The target is an SRPBCC domain-containing protein from Microcella, possibly a single domain of it: MTVIDVQKDTTALTLTFVAEFDAPVDRVWQLWADPRKLERWWGPPEWPATFTRHELHEGGTVNYHMTGPDGTIAGGWWTVTAVDAPRMLAFDDGFADDDGQPHPDMPVTSAVVTLEPVVEGRTRQTLVSTFPSLEVLEQLVGMGMEEGMRQAMSQADAILAEG

The starting nanobody, numbered sequentially along its chain: QVQLVESGGGLVQPGGSLRLSCAASRSILDLANLGWYRQAPGKERESVASHTFDGSTKYADSVKGRFTISRDNAKNTVYLQMNSLKPEDTAVYYCTTKGRPFSSESWGQGTQVTVSS

This is the structural model for those sequences.
Amino acid sequence: MTVIDVQKDTTALTLTFVAEFDAPVDRVWQLWADPRKLERWWGPPEWPATFTRHELHEGGTVNYHMTGPDGTIAGGWWTVTAVDAPRMLAFDDGFADDDGQPHPDMPVTSAVVTLEPVVEGRTRQTLVSTFPSLEVLEQLVGMGMEEGMRQAMSQADAILAEG
Amino acid sequence: QVQLVESGGGLVQPGGSLRLSCAASRSILDLANLGWYRQAPGKERESVASHTFDGSTKYADSVKGRFTISRDNAKNTVYLQMNSLKPEDTAVYYCTTKGRPFSSESWGQGTQVTVSS
Repeated sequence: MTVIDVQKDTTALTLTFVAEFDAPVDRVWQLWADPRKLERWWGPPEWPATFTRHELHEGGTVNYHMTGPDGTIAGGWWTVTAVDAPRMLAFDDGFADDDGQPHPDMPVTSAVVTLEPVVEGRTRQTLVSTFPSLEVLEQLVGMGMEEGMRQAMSQADAILAEG
Repeated sequence: QVQLVESGGGLVQPGGSLRLSCAASRSILDLANLGWYRQAPGKERESVASHTFDGSTKYADSVKGRFTISRDNAKNTVYLQMNSLKPEDTAVYYCTTKGRPFSSESWGQGTQVTVSS
């Protein structure tokens, strides 16, 4: 448990989340690399995620959607920009329409995830999100992105606890 | 994190109209899916209307044709126009926002609507 630091940088336009997990790097990597695990923590409990495409290699495409309690769909996509398994994943992250295509008028965020062992059986994850503008950064923070990330990492912790 | 404040509730006769407002404390509505929910005493909270960031709307069957959700992003305000009100519409009405993975769901404090003759 789990998120240990959150840093907002309005000059670099970044939001950085540092988390530590009681699991080895290879198991933490599977939270990202196994779409069946990823979908269990990517969306909050009331908006479960479904990953329909998960090509985790440079140039690969990821598609997902979250389904709300009234059936409202919120779609998303990644374009994977780098992979160094099991230590690093980078991707662009955006809004998708009902067909899974990028929504042309919506912002795109870049993310870099790094995993490093702290001691045996414990992994530090650093996620750096870079935003296209201060306006977008402040909008997403205003939608509760820090609390949402803490909830997502709590869900990820529960997956790792299953062994 | 955004704060949401509902207003516009009150006591109204059957067949009347009310317009609910929900003011957001921050400029976030461009990226948000919006909802109105209601809860009557002793009942579970139910969705009434939703409005996606890209313009799609959805309504509960019980309110279709009578209620209209809208947004004014420049004013950071969400509206629910309620026409042809019935006693069964009596409830506390809540505004909510939801947007992306890693956003928290935001809720207002609620505004009471009472439809009674």

All structures and binding effects here are model predictions, so experiments might show something different.

What do A32G and S104D do together? Ala32 in CDR1 grazes the target's Met143, while Ser104 in CDR3 makes backbone hydrogen bonds to Met143 and Gly144. The modelled interaction gets weaker. Gly32 has no stable contact and Asp104 drops the Gly144 bond, though either change could be responsible.

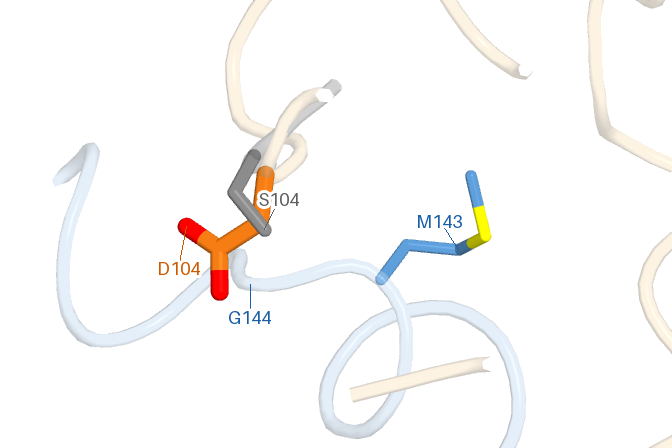
S104D beside target Met143 and Gly144, with the old binder overlaid on the new pose, the old side chain gray, the new one orange and target residues blue. These views use one predicted model apiece and draw its polar contacts as dashes; the discussion ignores those that don't recur across predictions.

How about F53P with E105R? Phe53 in CDR2 rests against target Phe95, His103 and Met106, and Glu105 in CDR3 sits near the like-charged target Glu46. Predicted binding is about the same. Pro53 keeps only Met106, while Arg105 forms a salt bridge with Glu46, so a loss and a gain may cancel.

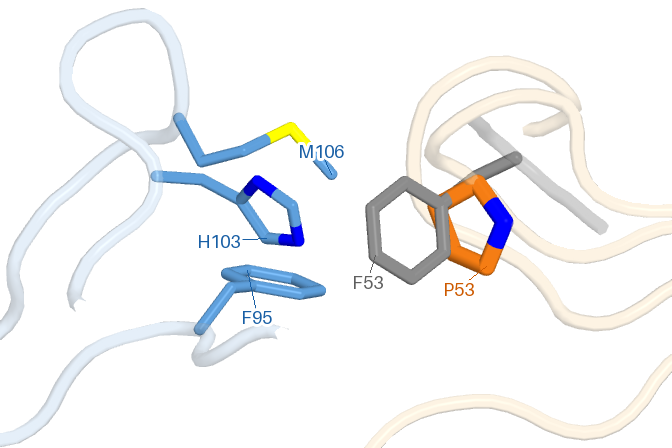
F53P near target Phe95, His103 and Met106.

What happens with R100Y and S103L in CDR3? Arg100 forms a salt bridge with target Asp93 and lies against Phe95 and Leu140, while Ser103 touches the target's Met143. This variant is predicted to bind far more weakly, and it cannot be placed reliably. Losing the charge pair is one possible cause.

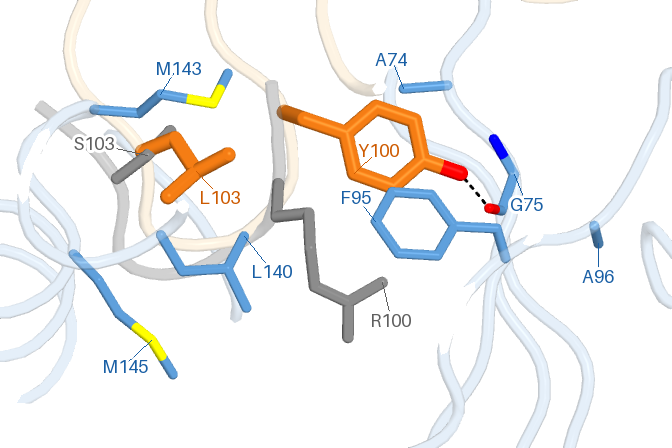
R100Y and S103L among target Phe95, Leu140 and Met143.

And N33S with R100G? Asn33 in CDR1 brushes target Trp47, Thr72 and Ala74, and Arg100 holds its salt bridge. The modelled interaction weakens. Ser33 only skims Thr72, and Gly100 only skims target Met66 and Phe95, so the missing arginine side chain probably matters.

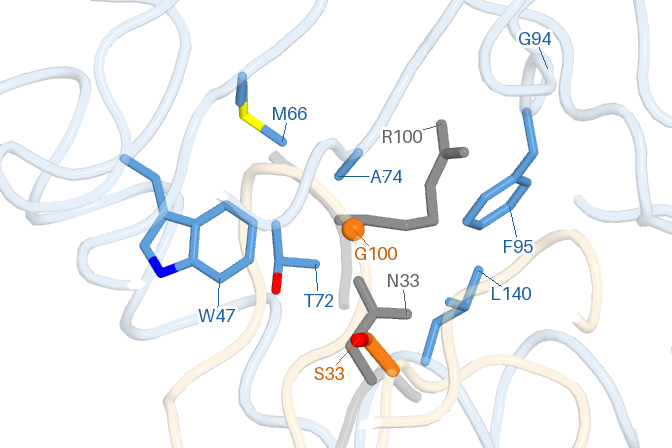
R100G and N33S near target Trp47, Thr72 and Phe95.

What comes of S27F and E105Q? The backbone of Ser27 in CDR1 hydrogen-bonds to target Gln139, and Glu105 neighbors the target's Glu46. Weaker binding is predicted. Phe27 trades that bond for contact with target Met143, and Gln105 hydrogen-bonds to target Trp47. Removing the charge repulsion is apparently not enough to offset the rearrangement in CDR1.

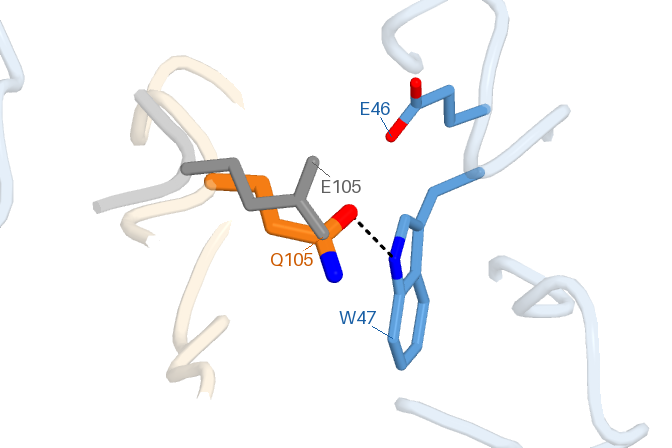
E105Q beside target Glu46 and Trp47.

How do L31K and S50G fare? Leu31 in CDR1 nestles into a largely hydrophobic target patch including Phe95, Met106, Leu140 and Met143, and Ser50 in CDR2 hydrogen-bonds to target Asp70. The modelled interaction gets much weaker, with no trustworthy pose. Burying a charge in that patch may be costly, although Ser50's hydroxyl disappears too.

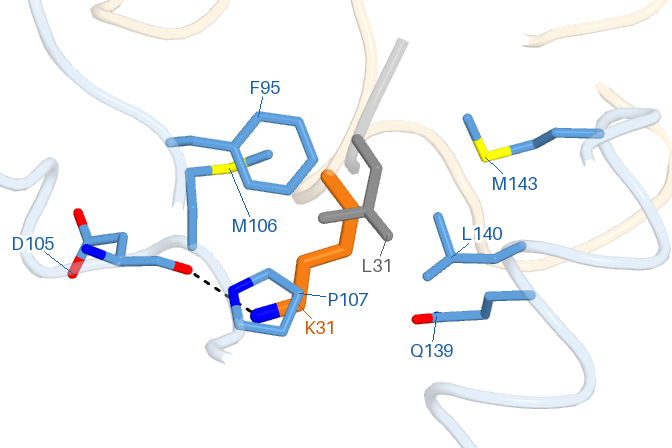
L31K near target Phe95, Met106, Leu140 and Met143.

What about I28L and F102W? Ile28 in CDR1 touches target Gln139, Gly142 and Met143, while Phe102 in CDR3 sits among target Trp41, Trp42, Met149 and Ala152. The variant is predicted to bind more weakly. Leu28 retains only Met143, and Trp102 exchanges Trp41 and Ala152 for Leu127 and Met145, perhaps because its larger ring must sit differently.

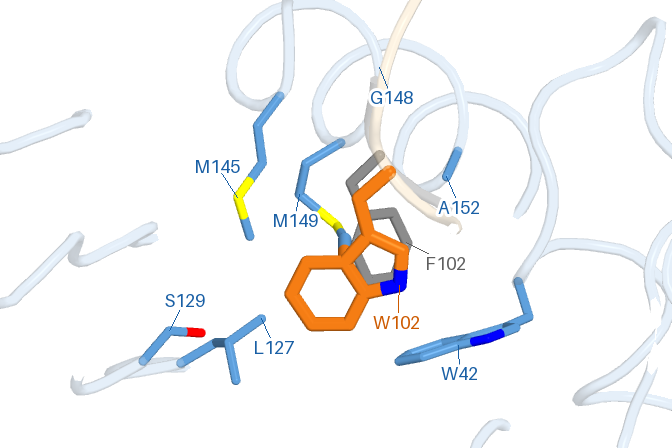
F102W among target Trp42, Leu127, Met145 and Met149.

What follows from A32Q and R100L? Ala32 lies at the edge of target Met143, and Arg100 pairs with target Asp93. Predicted binding is far weaker, and the pose is uncertain. Leucine cannot form the salt bridge, and glutamine may also crowd position 32.

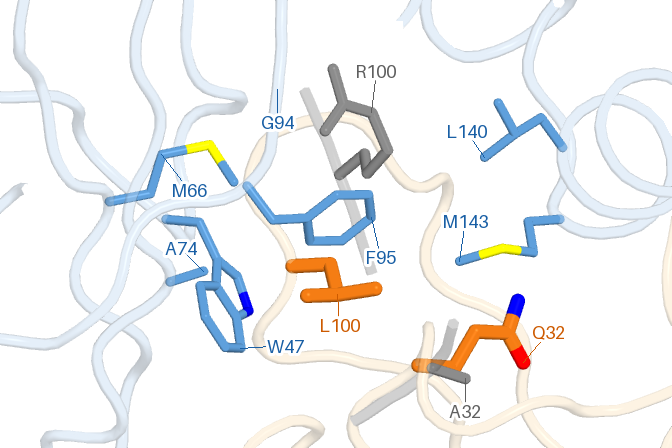
R100L and A32Q near target Phe95, Leu140 and Met143, with the variant overlaid on the earlier pose.

What is the effect of N33Y and S56R? Asn33 lightly touches target Trp47, Thr72 and Ala74, while Ser56 in CDR2 has no lasting contact. The modelled interaction gets stronger, and this becomes the parent sequence. Tyr33 presses against Trp47 and Thr72 and hydrogen-bonds to target Asp70. Arg56 reaches the target's Asp98 for a salt bridge and bonds to its Ile73 backbone. Both longer side chains plausibly help, and the binder's Arg100 adds hydrogen bonds to target Tyr64 and the Gly94 backbone.

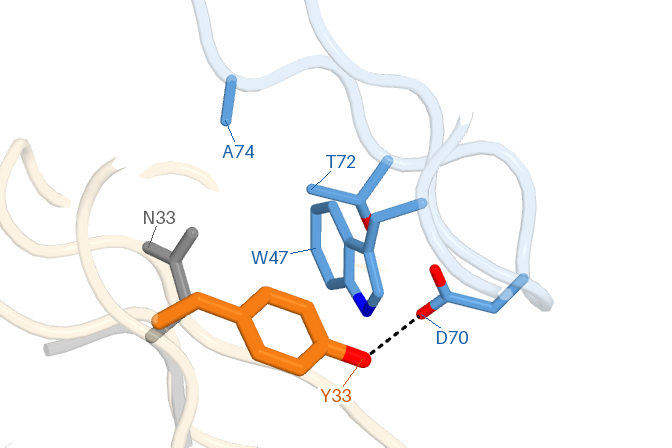
N33Y beside target Trp47, Asp70, Thr72 and Ala74.

How does CDR3 respond to K98V and G99R? Lys98 lies against target Pro44 and Trp47, and Gly99 grazes target Met66 and Met143. Predicted binding hardly moves, so the parent sequence stays. Val98 keeps only Trp47, while Arg99 bonds to the Met143 backbone and pairs with target Glu147. Losses elsewhere, including binder Phe53's contact with target Phe95, may offset the gains.

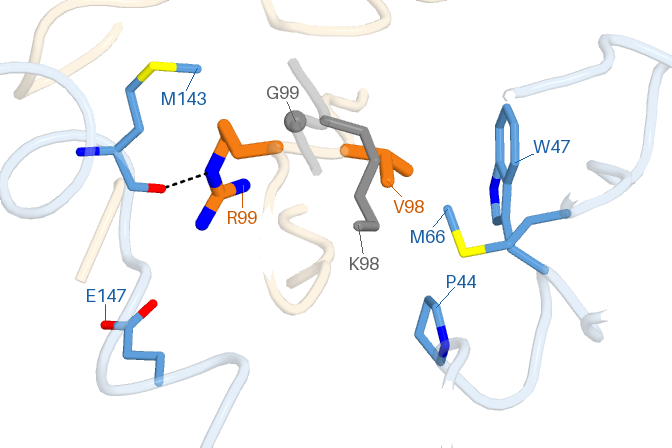
K98V and G99R near target Trp47, Met143 and Glu147.

What if K98F accompanies S104D? Lys98 touches target Pro44 and Trp47, and Ser104 bonds through its backbone to target Met143 and Gly144. This variant is predicted to bind more tightly and becomes the parent sequence. Phe98 keeps both partners and adds target Met66, a nonpolar setting suited to an aromatic ring. Asp104 preserves the backbone bonds, making Phe98 the likelier contributor, though neither is tested alone.

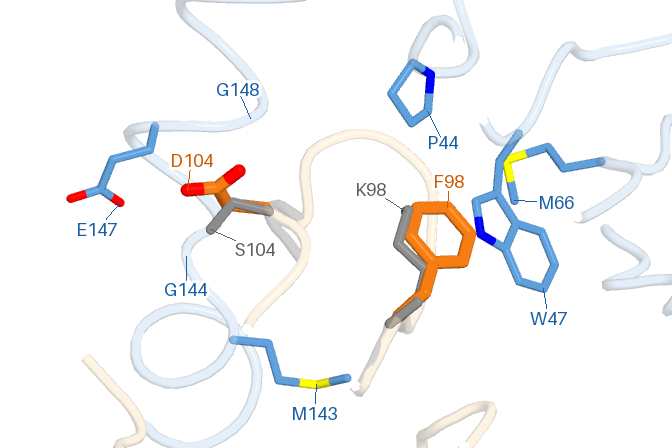
S104D and K98F near target Pro44, Trp47, Met66 and Gly144.

Where do L31G and S50A lead? Leu31 fills the target patch around Phe95 and Leu140, and Ser50 hydrogen-bonds to target Asp70 and Thr72. The modelled interaction is essentially unchanged, and neither change is kept. Gly31 and Ala50 make only glancing contacts, but the binder's Leu29 now meets Phe95, suggesting that CDR1 can shift to compensate.

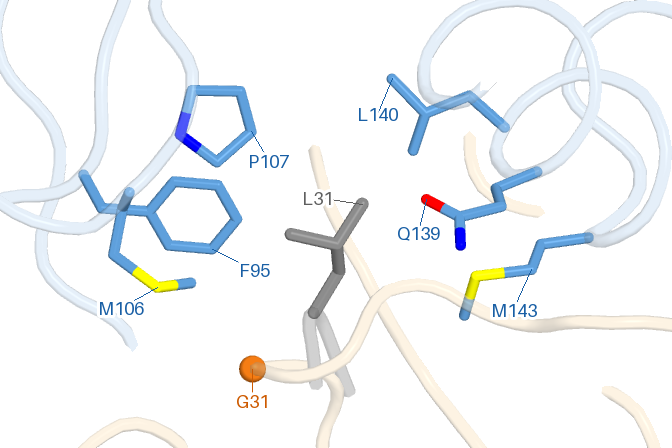
L31G near target Phe95, Met106 and Leu140.

What do F98L and E105D bring? Phe98 spans target Pro44, Trp47 and Met66, and Glu105 lies near target Glu46. The prediction is weaker binding. Leu98 reaches only Trp47 and Asp105 still faces a like charge, so the lost ring is the more apparent explanation.

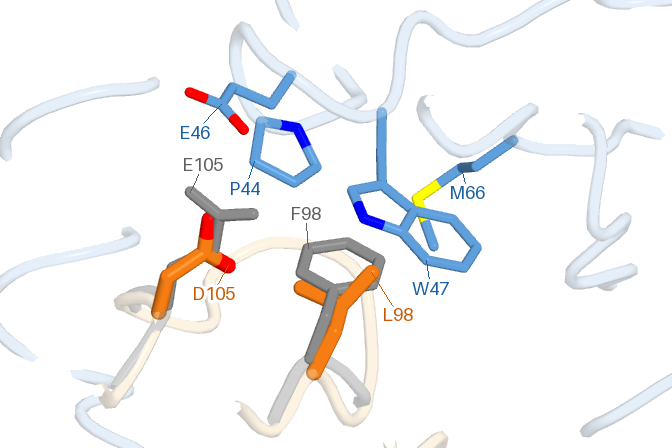
F98L and E105D near target Pro44, Glu46, Trp47 and Met66.

And F98I with R100K? Phe98 covers the same target patch, while Arg100 engages target Asp93, Phe95 and the Gly94 backbone. The modelled interaction becomes far weaker. Ile98 holds only Trp47, and Lys100 keeps Asp93 and Phe95 but loses the Gly94 bond. Arginine's broader hydrogen-bonding group may matter beyond its charge, though the loss of Phe98 clouds the comparison.

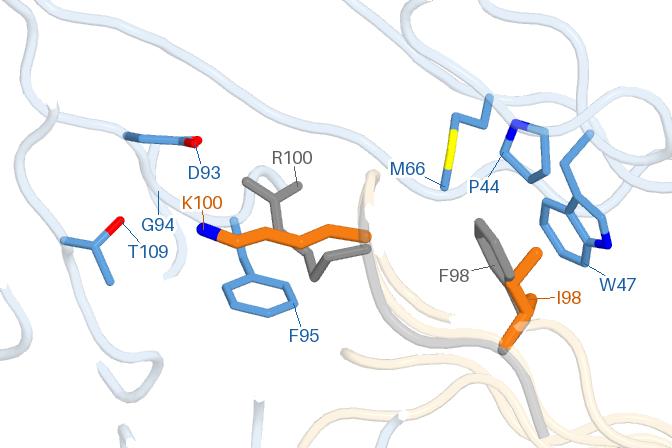
R100K and F98I near target Trp47, Asp93, Gly94 and Phe95.

What happens with G99A and D104G? Gly99 just reaches target Met143, while Asp104 bonds to the target backbone at Met143 and Gly144 and lies against its Glu147. Tighter binding is predicted, and both changes enter the parent sequence. Ala99 settles against Met143, and Gly104 keeps the backbone bonds. The added methyl group and the removal of an acid beside Glu147 could each help.

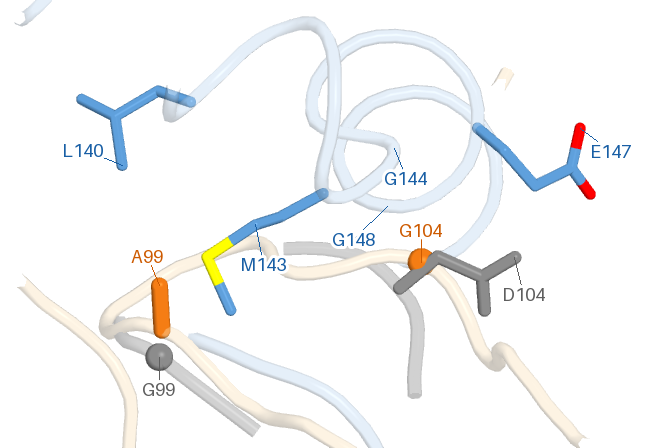
D104G and G99A beside target Met143, Gly144 and Glu147.

How do A32F and L34T play out in CDR1? Ala32 now rests on target Met143, and Leu34 has no steady target partner. The variant is predicted to bind much more weakly. Neither new residue makes stable contact, and the binder's Leu31 leaves target Phe95 and Leu140. Either change might distort the loop.

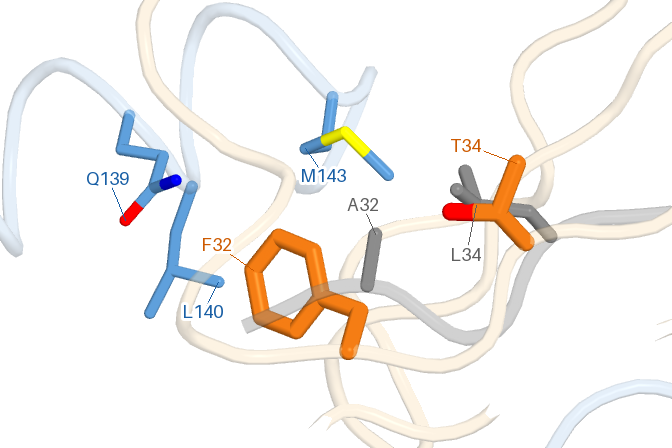
A32F and L34T near target Gln139, Leu140 and Met143.

What about L31I with R100Y? Leu31 touches target Phe95, Pro107, Gln139 and Leu140, while Arg100 bonds to target Tyr64, Asp93 and Gly94. The modelled interaction gets weaker. Ile31 trades Phe95 and Pro107 for Met106. Tyr100 lies against target Tyr64, Met66 and Phe95, but that packing probably cannot replace arginine's polar bonds.

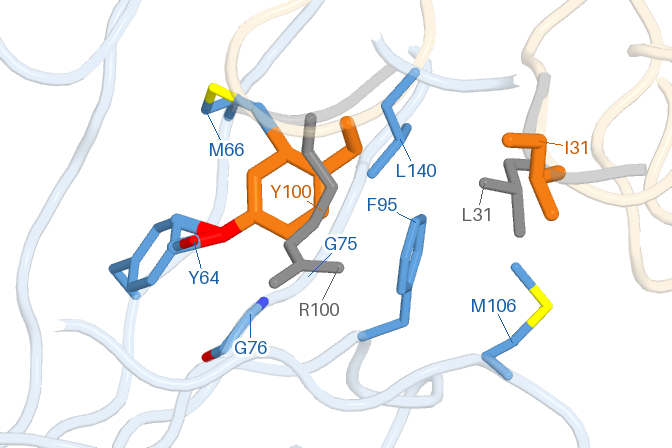
R100Y and L31I among target Tyr64, Met66, Phe95 and Met106.

The best design carries N33Y, S56R, K98F, G99A and S104G, and is predicted to bind far more tightly than the start, with a confidently modelled interface: QVQLVESGGGLVQPGGSLRLSCAASRSILDLAYLGWYRQAPGKERESVASHTFDGRTKYADSVKGRFTISRDNAKNTVYLQMNSLKPEDTAVYYCTTFARPFSGESWGQGTQVTVSS

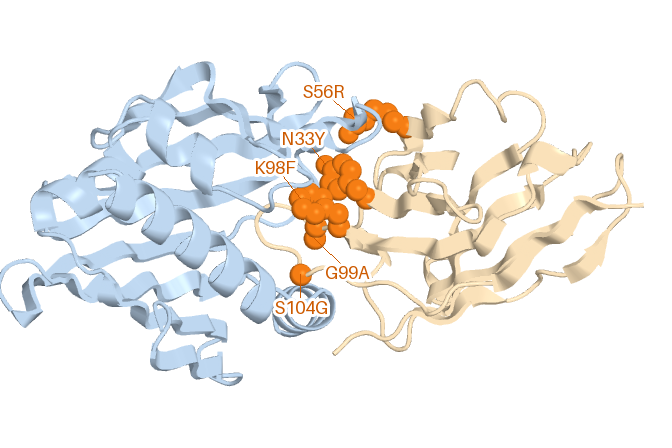
The final complex, with the target pale blue, the binder pale orange and side chains that differ from the start as orange spheres.

Although every trial pairs its changes, the predictions favor a consistent pattern. They prefer arginine at binder position 100, facing target Asp93, Tyr64 and Gly94, since every variant replacing it fares worse. They also favor Arg56 reaching target Asp98, and aromatic rings at binder positions 33 and 98 against target Trp47. Phe102 suits the target pocket around Trp42 and Met149.

Near the target's Met143 and Gly144, the predictions favor small binder residues: alanine at 32 and 99, and glycine at 104, where the backbone does the bonding. Leu31 suits the hydrophobic patch around target Phe95, although the loop appears able to manage with glycine. The choices to avoid, each judged alongside a partner change, are lysine at 31, bulk at 32, tryptophan at 102, and leucine or isoleucine in place of Phe98.